Student: How does a nanobody grip a site where greasy, aromatic side chains lie among charged ones, spread over loops, a helix and a strand?

Tutor: It has to cover the oily surfaces without burying charges that lack partners. Here the target is TonB from Odoribacteraceae, a protein that energizes outer membrane transport. The structures and binding effects we discuss may be plausible, but all are computed, not measured.

Student: The target sequence is: MSLFFLITLIFTFDQVHAIQKDKNIYSQEPYLYLNVDKLPRFKYKNMNVTDYLYSKMEWPNDLDGQFSMIVSFVVTKDGRVDNVKVEKSECDECNKEVIRVLMQMPGWKAGKVDNKNVDVKLYLPISFRLFDSSILPQ

The starting nanobody is: QVQLQESGGGLVQAGGSLRLSCAASGNPELLNLVGWYRQAPGKEREFVAAIFNGDRTKYADSVKGRFTISRDNAKNTVYLQMNSLKPEDTAVYYCASINGKYWGQGTQVTVSS

This is the structural model for those sequences.
């Protein structure tokens, strides 16, 4: 039996061992949103996340117009929000308030893998438009 | 389901007063950020007044000192008190919540000279 066949058998056994290690790593770290069977869902009084932010933020004075942000956070298996990070922001003075409100959000339902609740990392683009002459339905 | 309903519009002589109401059904937290807008015939809809979480207010320059926005949480209602009315205030008045996501059907205000 050639050394190539022995390496192939060992490599196959190592692949099974590596898959088991990857499962253990996944059980300790949050899943990426693409790798789950069911995504986390925000369920609070017929509001989406943007509605909730609008209703709960204390807005900076004289902040008008449009701005956008990208935030990341973890929805834990028990439905909490952890590890909020602002990845990109057009409103740096809004960042602390967005983090505060996201960290206190009620009503998250955990994501699932194999019908079990798991921690899931999400990336959320947010666009705000406050009261100005351009804020009209259409 | 959230619905907004304006009331209190009507015909009034210049110098008079009206109070508009914006009542929400469903989720009262959507009244935490409420704006009033108006649209006169042939004109674009324009901002009038807003009330924020924590009762901070903002007014268009054209109504500052004459109009007062307020909130009654017990009644789930936002008010627009309009004093010293002018013919230029003639418009359909709309309330909107959550930065324009939910709108009422509007109430007509007509100010005669």
């Amino acid at each position: 039996m050639s050394l190539f066949f022995l390496i192939t058998l060992i490599f196959t056994f190592d692949q099974v061992h590596a898959i088991q290690k990857d499962k253990n790593i996944y059980s300790q770290e949050p899943y990426l949103y693409l790798n789950v069977d069911k995504l986390p869902r925000f369920k609070y009084k017929n509001m989406n996340v943007t509605d909730y932010l609008y209703s709960k933020m204390e807005w900076p004075n004289d902040l008008d117009g449009q701005f956008s942000m990208i935030v990341s956070f973890v929805v834990t298996k028990d439905g909490r929000v952890d590890n909020v990070k602002v990845e990109k922001s057009e409103c740096d003075e809004c960042n602390k308030e967005v983090i505060r409100v996201l960290m206190q959000m009620p009503g998250w339902k955990a994501g699932k893998v194999d019908n079990k609740n798991v921690d899931v990392k999400l990336y959320l683009p947010i666009s705000f438009r406050l009261f100005d002459s351009s804020i009209l339905p259409q | 389901q959230v619905q907004l309903q304006e009331s209190g519009g009507g015909l009034v002589q210049a110098g008079g007063s009206l109070r508009l109401s914006c009542a929400a059904s469903g989720n009262p937290e959507l009244l935490n950020l409420v704006g009033w807008y108006r649209q006169a015939p042939g004109k674009e809809r324009e901002f009038v007044a807003a009330i924020f979480n924590g009762d901070r207010t903002k007014y268009a320059d054209s109504v500052k000192g004459r109009f007062t926005i307020s909130r009654d949480n017990a009644k789930n209602t936002v008010y627009l008190q309009m004093n010293s009315l002018k013919p230029e205030d003639t418009a359909v008045y709309y309330c909107a919540s959550i930065n324009g996501k939910y709108w009422g059907q509007g109430t007509q205000v007509t100010v005669s000279s």

Numbering runs sequentially along each chain, without an antibody scheme. The first mutation is L30F, in CDR1, where the binder's Leu30 only grazes the target's Met47. What happens?

Tutor: It gives a predicted gain and becomes the working design, our basis for comparison until another replaces it. Phe30 lies against the target's Met47 and Asp51, and the binder's Tyr102 also meets Asp51. The broader ring probably covers surface that leucine leaves open.

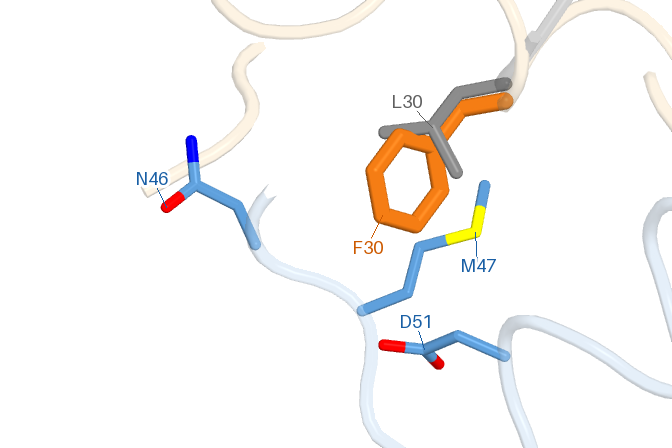
L30F near target Met47 and Asp51, with the old side chain gray, the new one orange and target residues blue. Dashes in these pictures mark polar contacts in a single prediction; some don't hold up in repeat predictions, and the text doesn't count them.

Student: Next come F30T and Y102H. Phe30 has those contacts, and Tyr102, in CDR3, rests on and hydrogen-bonds to the target's Asp51.

Tutor: The predicted loss is large, with no reliable binding arrangement. Both replacements are smaller and may uncover the area around Asp51, but their effects can't be separated.

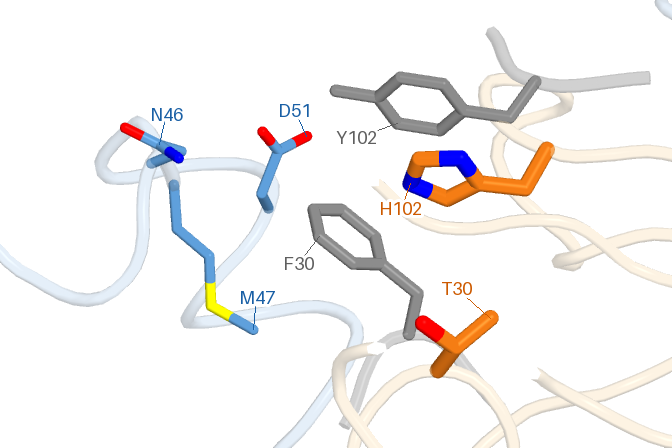
F30T and Y102H near target Asn46, Met47 and Asp51.

Student: What about G100L with Y102S? In CDR3, Gly100 has no lasting contact, while Tyr102 holds the target's Asp51.

Tutor: That is a predicted loss, and the nanobody's placement is uncertain. Serine may be too short to replace tyrosine, though leucine could also be responsible.

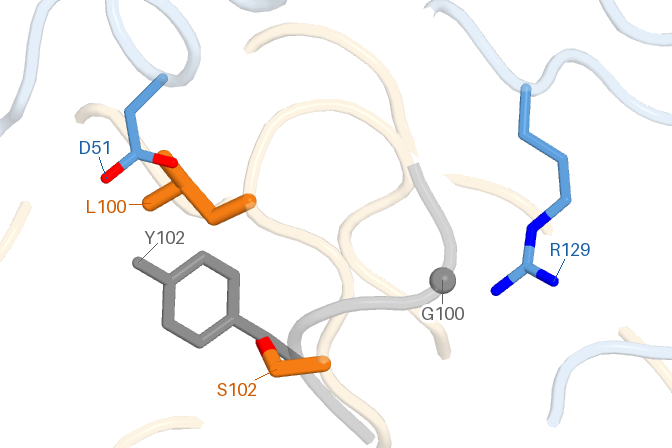
G100L and Y102S laid onto the earlier pose, near target Asp51 and Arg129.

Student: And I98G? Ile98, in CDR3, sits against the target's Tyr54 and Leu130.

Tutor: A predicted loss follows. Gly98 makes no stable contact and the binder's Tyr102 releases Asp51, although its Arg45 gains a hydrogen bond to the target's Ile135 backbone. Removing hydrophobic bulk probably leaves CDR3 poorly supported.

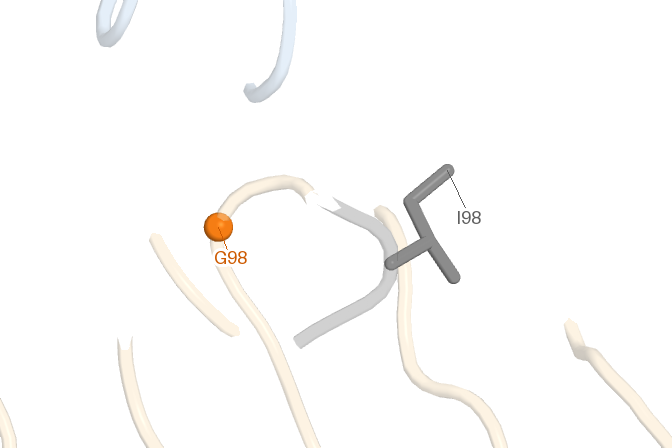
I98G with the old binder laid onto the new pose, and no target residue close enough to draw.

Student: Take E29Y. Glu29, in CDR1, touches and hydrogen-bonds to the target's Tyr44, and forms salt bridges with its Lys45 and Lys56.

Tutor: This brings a large predicted loss, and no dependable pose emerges. Tyrosine lacks the negative charge that seems to suit those lysines.

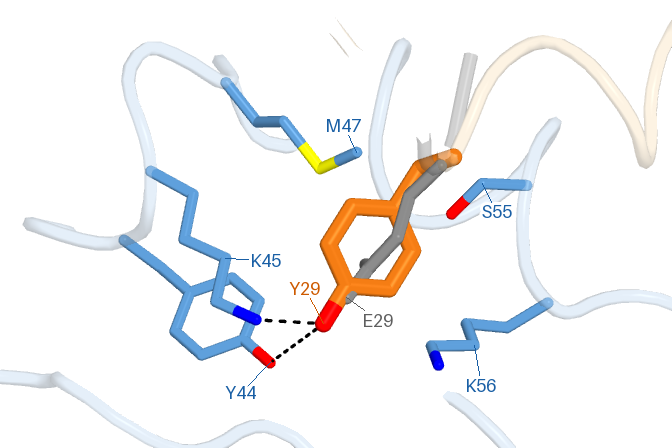
E29Y near target Tyr44, Lys45 and Lys56.

Student: How do L33A and I98E fare? Leu33, in CDR1, contacts the target's Tyr54 and Trp59, and Ile98 its Tyr54 and Leu130.

Tutor: Together they cause a large predicted loss, leaving the complex poorly defined. Shrinking one hydrophobic group and charging another could each disrupt packing around Tyr54.

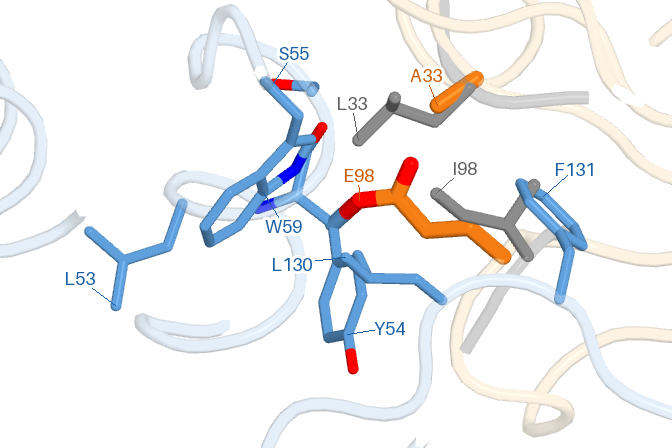
L33A and I98E near target Tyr54, Trp59 and Leu130.

Student: Now F52L. Phe52, in CDR2, rests against the target's Trp59 and Phe131.

Tutor: The result is a predicted loss. Leu52 keeps Phe131 but misses Trp59, suggesting that it takes the larger ring to span both.

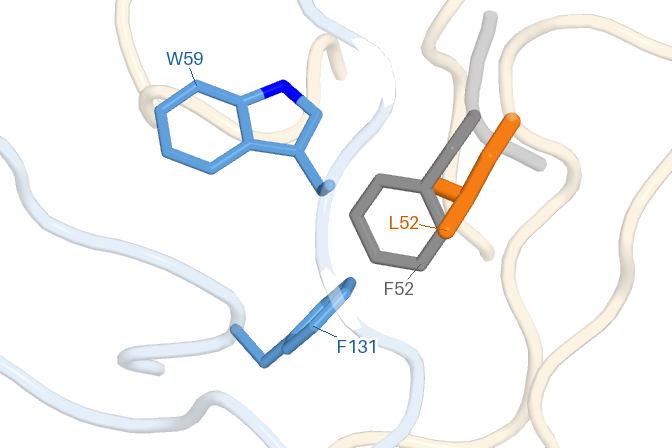
F52L near target Trp59 and Phe131.

Student: What does N32M do? Asn32, in CDR1, touches Ser55 in the target's helix and hydrogen-bonds to its backbone.

Tutor: It produces a large predicted loss, without a trustworthy pose. Methionine is longer and cannot donate that hydrogen bond, so it probably fits poorly there.

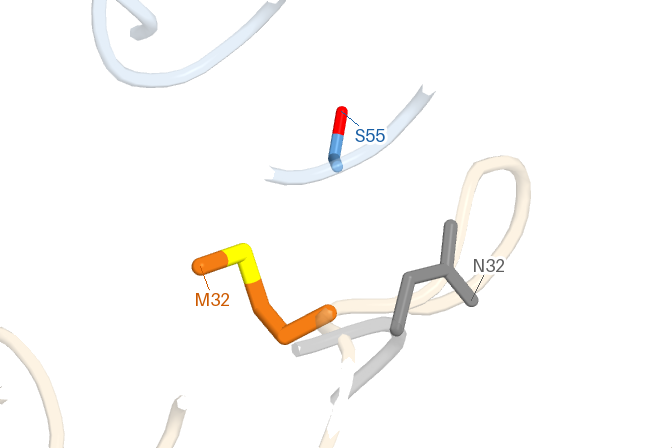
N32M near target Ser55.

Student: Suppose I98G comes with G100I. Ile98 contacts the target's Tyr54 and Leu130, and Gly100 has no regular partner.

Tutor: The pair yields a predicted gain and becomes the working design. Ile100 lies against Arg129 on the target's strand, Gly98 just brushes Tyr54 and Arg129, and the binder's Lys101 loses its salt bridge to Asp51. Since I98G alone is a predicted loss, Ile100 makes the difference, at least alongside Gly98. It may supply a new anchor against the arginine's hydrocarbon stem.

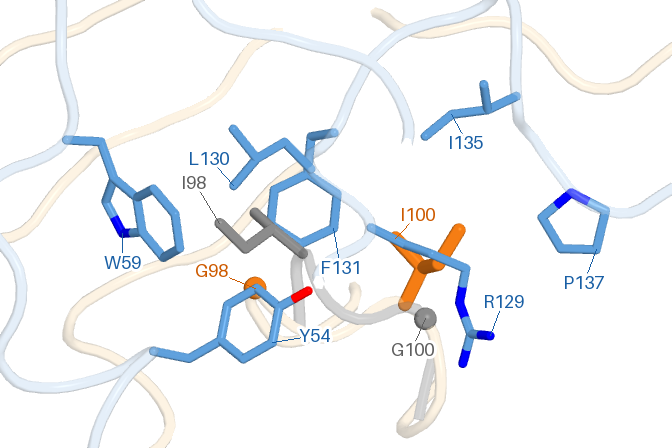
I98G and G100I near target Tyr54, Arg129 and Leu130.

Student: Then N53I. Asn53, in CDR2, hydrogen-bonds to the backbone of the target's Lys56.

Tutor: Predicted binding is essentially unchanged, so Asn53 stays. Ile53 leans on the target's Glu58 instead, perhaps offsetting the missing bond.

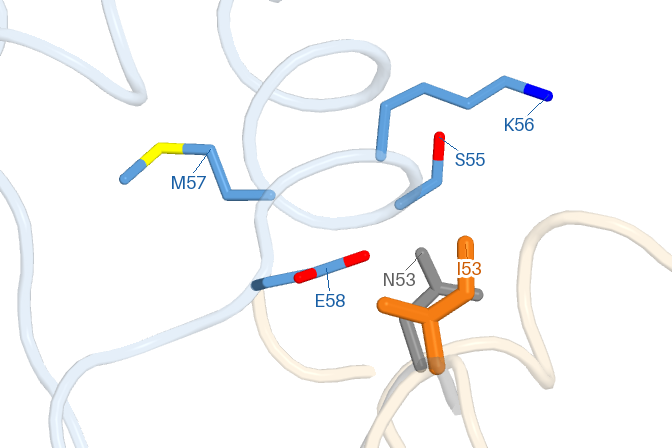
N53I near target Lys56 and Glu58.

Student: And L33M, where Leu33 meets the target's Tyr54 and Trp59?

Tutor: The prediction is a tie, and we keep Leu33. Methionine touches the same rings, so either medium-sized hydrophobic side chain seems to serve.

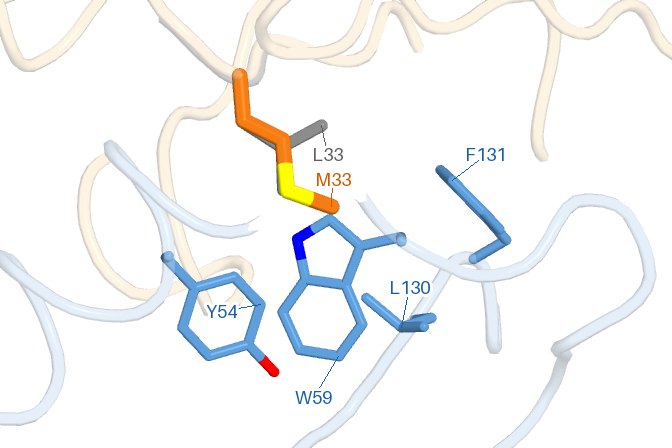
L33M near target Tyr54 and Trp59.

Student: What of G98K with Y102D? Gly98 skims the target's Tyr54 and Arg129, and Tyr102 bonds to its Asp51.

Tutor: They give a large predicted loss and no settled pose. Asp102 might repel Asp51, and Lys98 might crowd the interface; either could account for it.

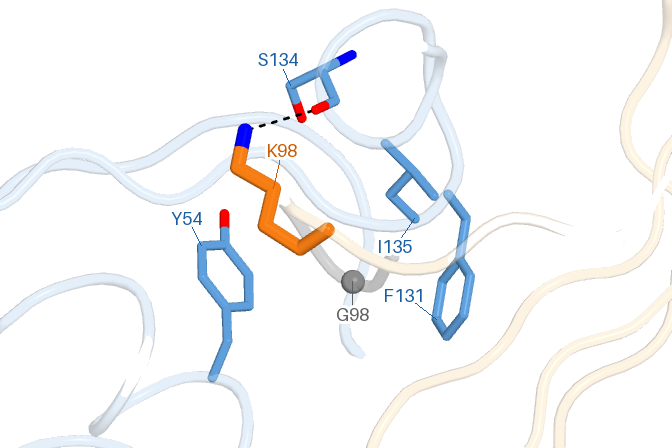
G98K near target Tyr54, Phe131 and Ile135.

Student: Consider F30G. Phe30 covers the target's Met47 and Asp51.

Tutor: Here the predicted loss is large, and the binding arrangement becomes uncertain. Glycine removes the packing and may loosen CDR1. With the earlier leucine comparison, this suggests that the ring matters.

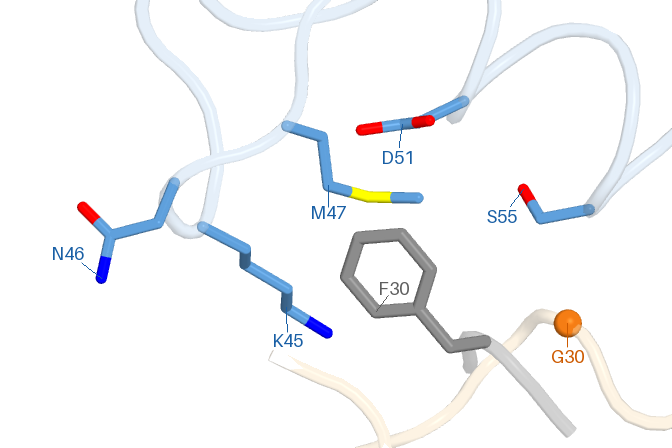
F30G near target Met47 and Asp51.

Student: Next are F52S and G98N. Phe52 contacts the target's Trp59, while Gly98 lightly touches its Tyr54 and Arg129.

Tutor: Overall, they make a predicted loss. Asn98 meets Tyr54 and hydrogen-bonds to Asp51, and the binder's Lys101 regains its salt bridge, but Ser52 hardly reaches Trp59. Losing the ring is a plausible cause, as with F52L, though this pair doesn't isolate it.

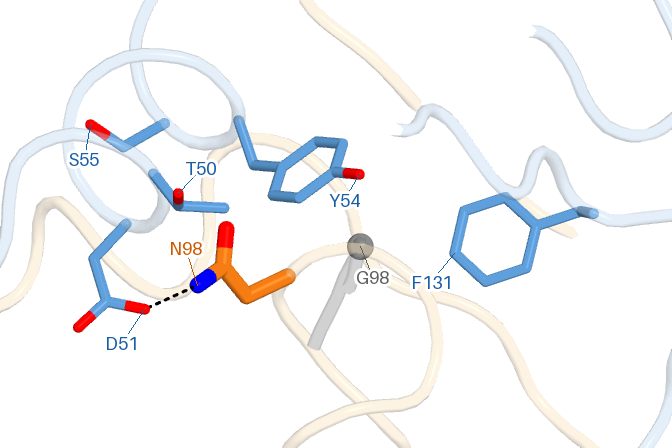
G98N near target Asp51 and Tyr54.

Student: How about E29T? Glu29 still engages the target's Tyr44, Lys45 and Lys56.

Tutor: A large predicted loss results, with no convincing pose. Small threonine and bulky tyrosine fare alike, which points to the missing charge more than to size.

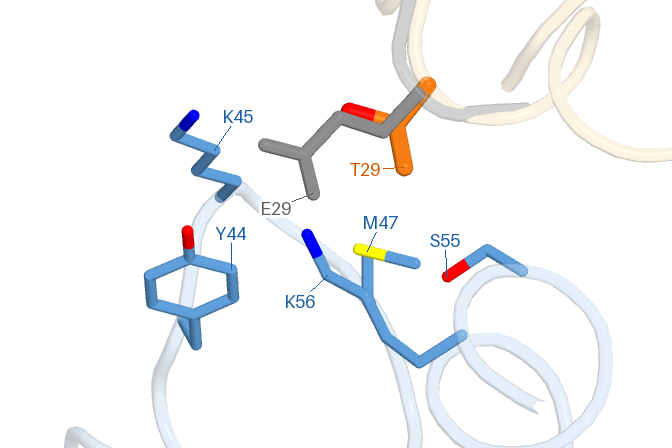
E29T near target Tyr44, Lys45 and Lys56.

Student: And N99G? Asn99, in CDR3, lies against the target's Tyr54.

Tutor: It delivers a large predicted gain and becomes the working design. Gly99 only grazes the target's Tyr54, Arg129 and Leu130, but the binder's Ile100 now forms a backbone-to-backbone hydrogen bond with Arg129. Glycine's small size and flexibility probably let the loop settle against the strand.

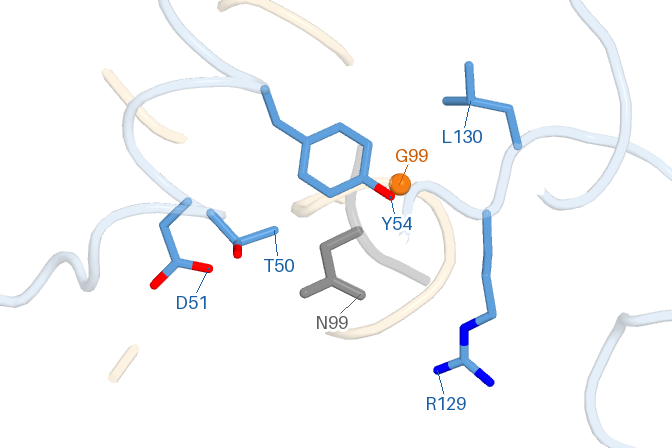
N99G near target Tyr54, Arg129 and Leu130.

Student: Now N27D with N32Q, both in CDR1. Asn27 touches the target's Lys45 and Asn32 its Ser55, each hydrogen-bonding to its partner's backbone.

Tutor: That combination is a predicted loss. Both still touch their partners, and salt bridges appear from Asp27 to Lys45 and from the binder's Lys101 to Asp51, yet both backbone hydrogen bonds disappear. Those bonds may be worth more than the new charge pairs, though neither mutation can be singled out.

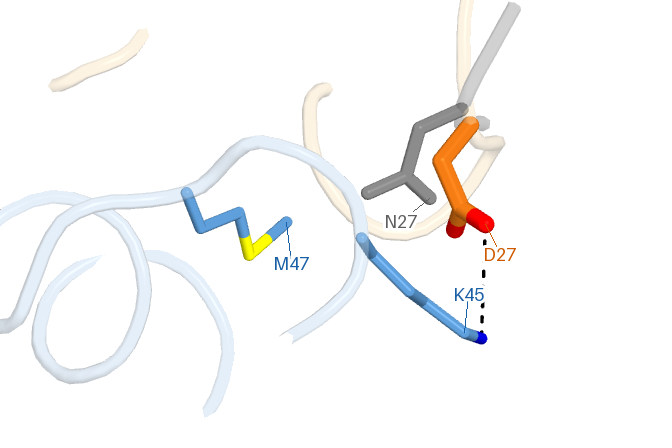
N27D near target Lys45 and Met47.

Student: Which design comes out best overall?

Tutor: The one carrying L30F, I98G, G100I and N99G, a large predicted gain over the start, with a confidently modelled interface. Its sequence is: QVQLQESGGGLVQAGGSLRLSCAASGNPEFLNLVGWYRQAPGKEREFVAAIFNGDRTKYADSVKGRFTISRDNAKNTVYLQMNSLKPEDTAVYYCASGGIKYWGQGTQVTVSS

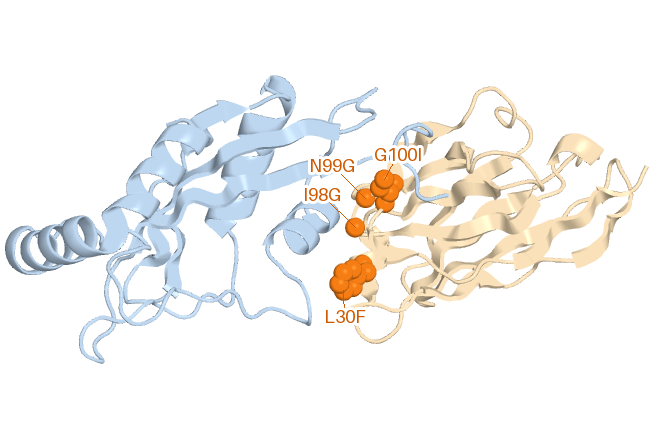
The final complex, with the target pale blue, the binder pale orange and side chains that differ from the start as orange spheres.

Student: So what does this target want from a binder?

Tutor: In CDR1, the predictions favor acidic Glu29 facing the target's Lys45 and Lys56, aromatic Phe30 over Met47 and Asp51, a short hydrogen-bonding Asn32 at Ser55, and leucine or methionine at 33 against Tyr54 and Trp59. In CDR2, they favor Phe52 spanning the target's Trp59 and Phe131, while position 53 accepts asparagine or isoleucine.

In CDR3, they favor glycines at 98 and 99 leading into Ile100, which bonds to the target's Arg129 backbone and lies against Ile135 and Leu136. Tyr102 at Asp51 and Asn27 at Lys45 look worth keeping, though they change only in paired mutations. The binder's framework residues Tyr37, Phe47 and Trp103 add cover around the target's Phe131, Leu136 and Pro137, but are untested.

The predictions argue against neutralizing position 29, shrinking the rings at 30 or 52, lengthening 32, and stripping 98 without an anchor at 100. Charged residues at 98 are suspect too, and extra salt bridges do not guarantee a predicted gain.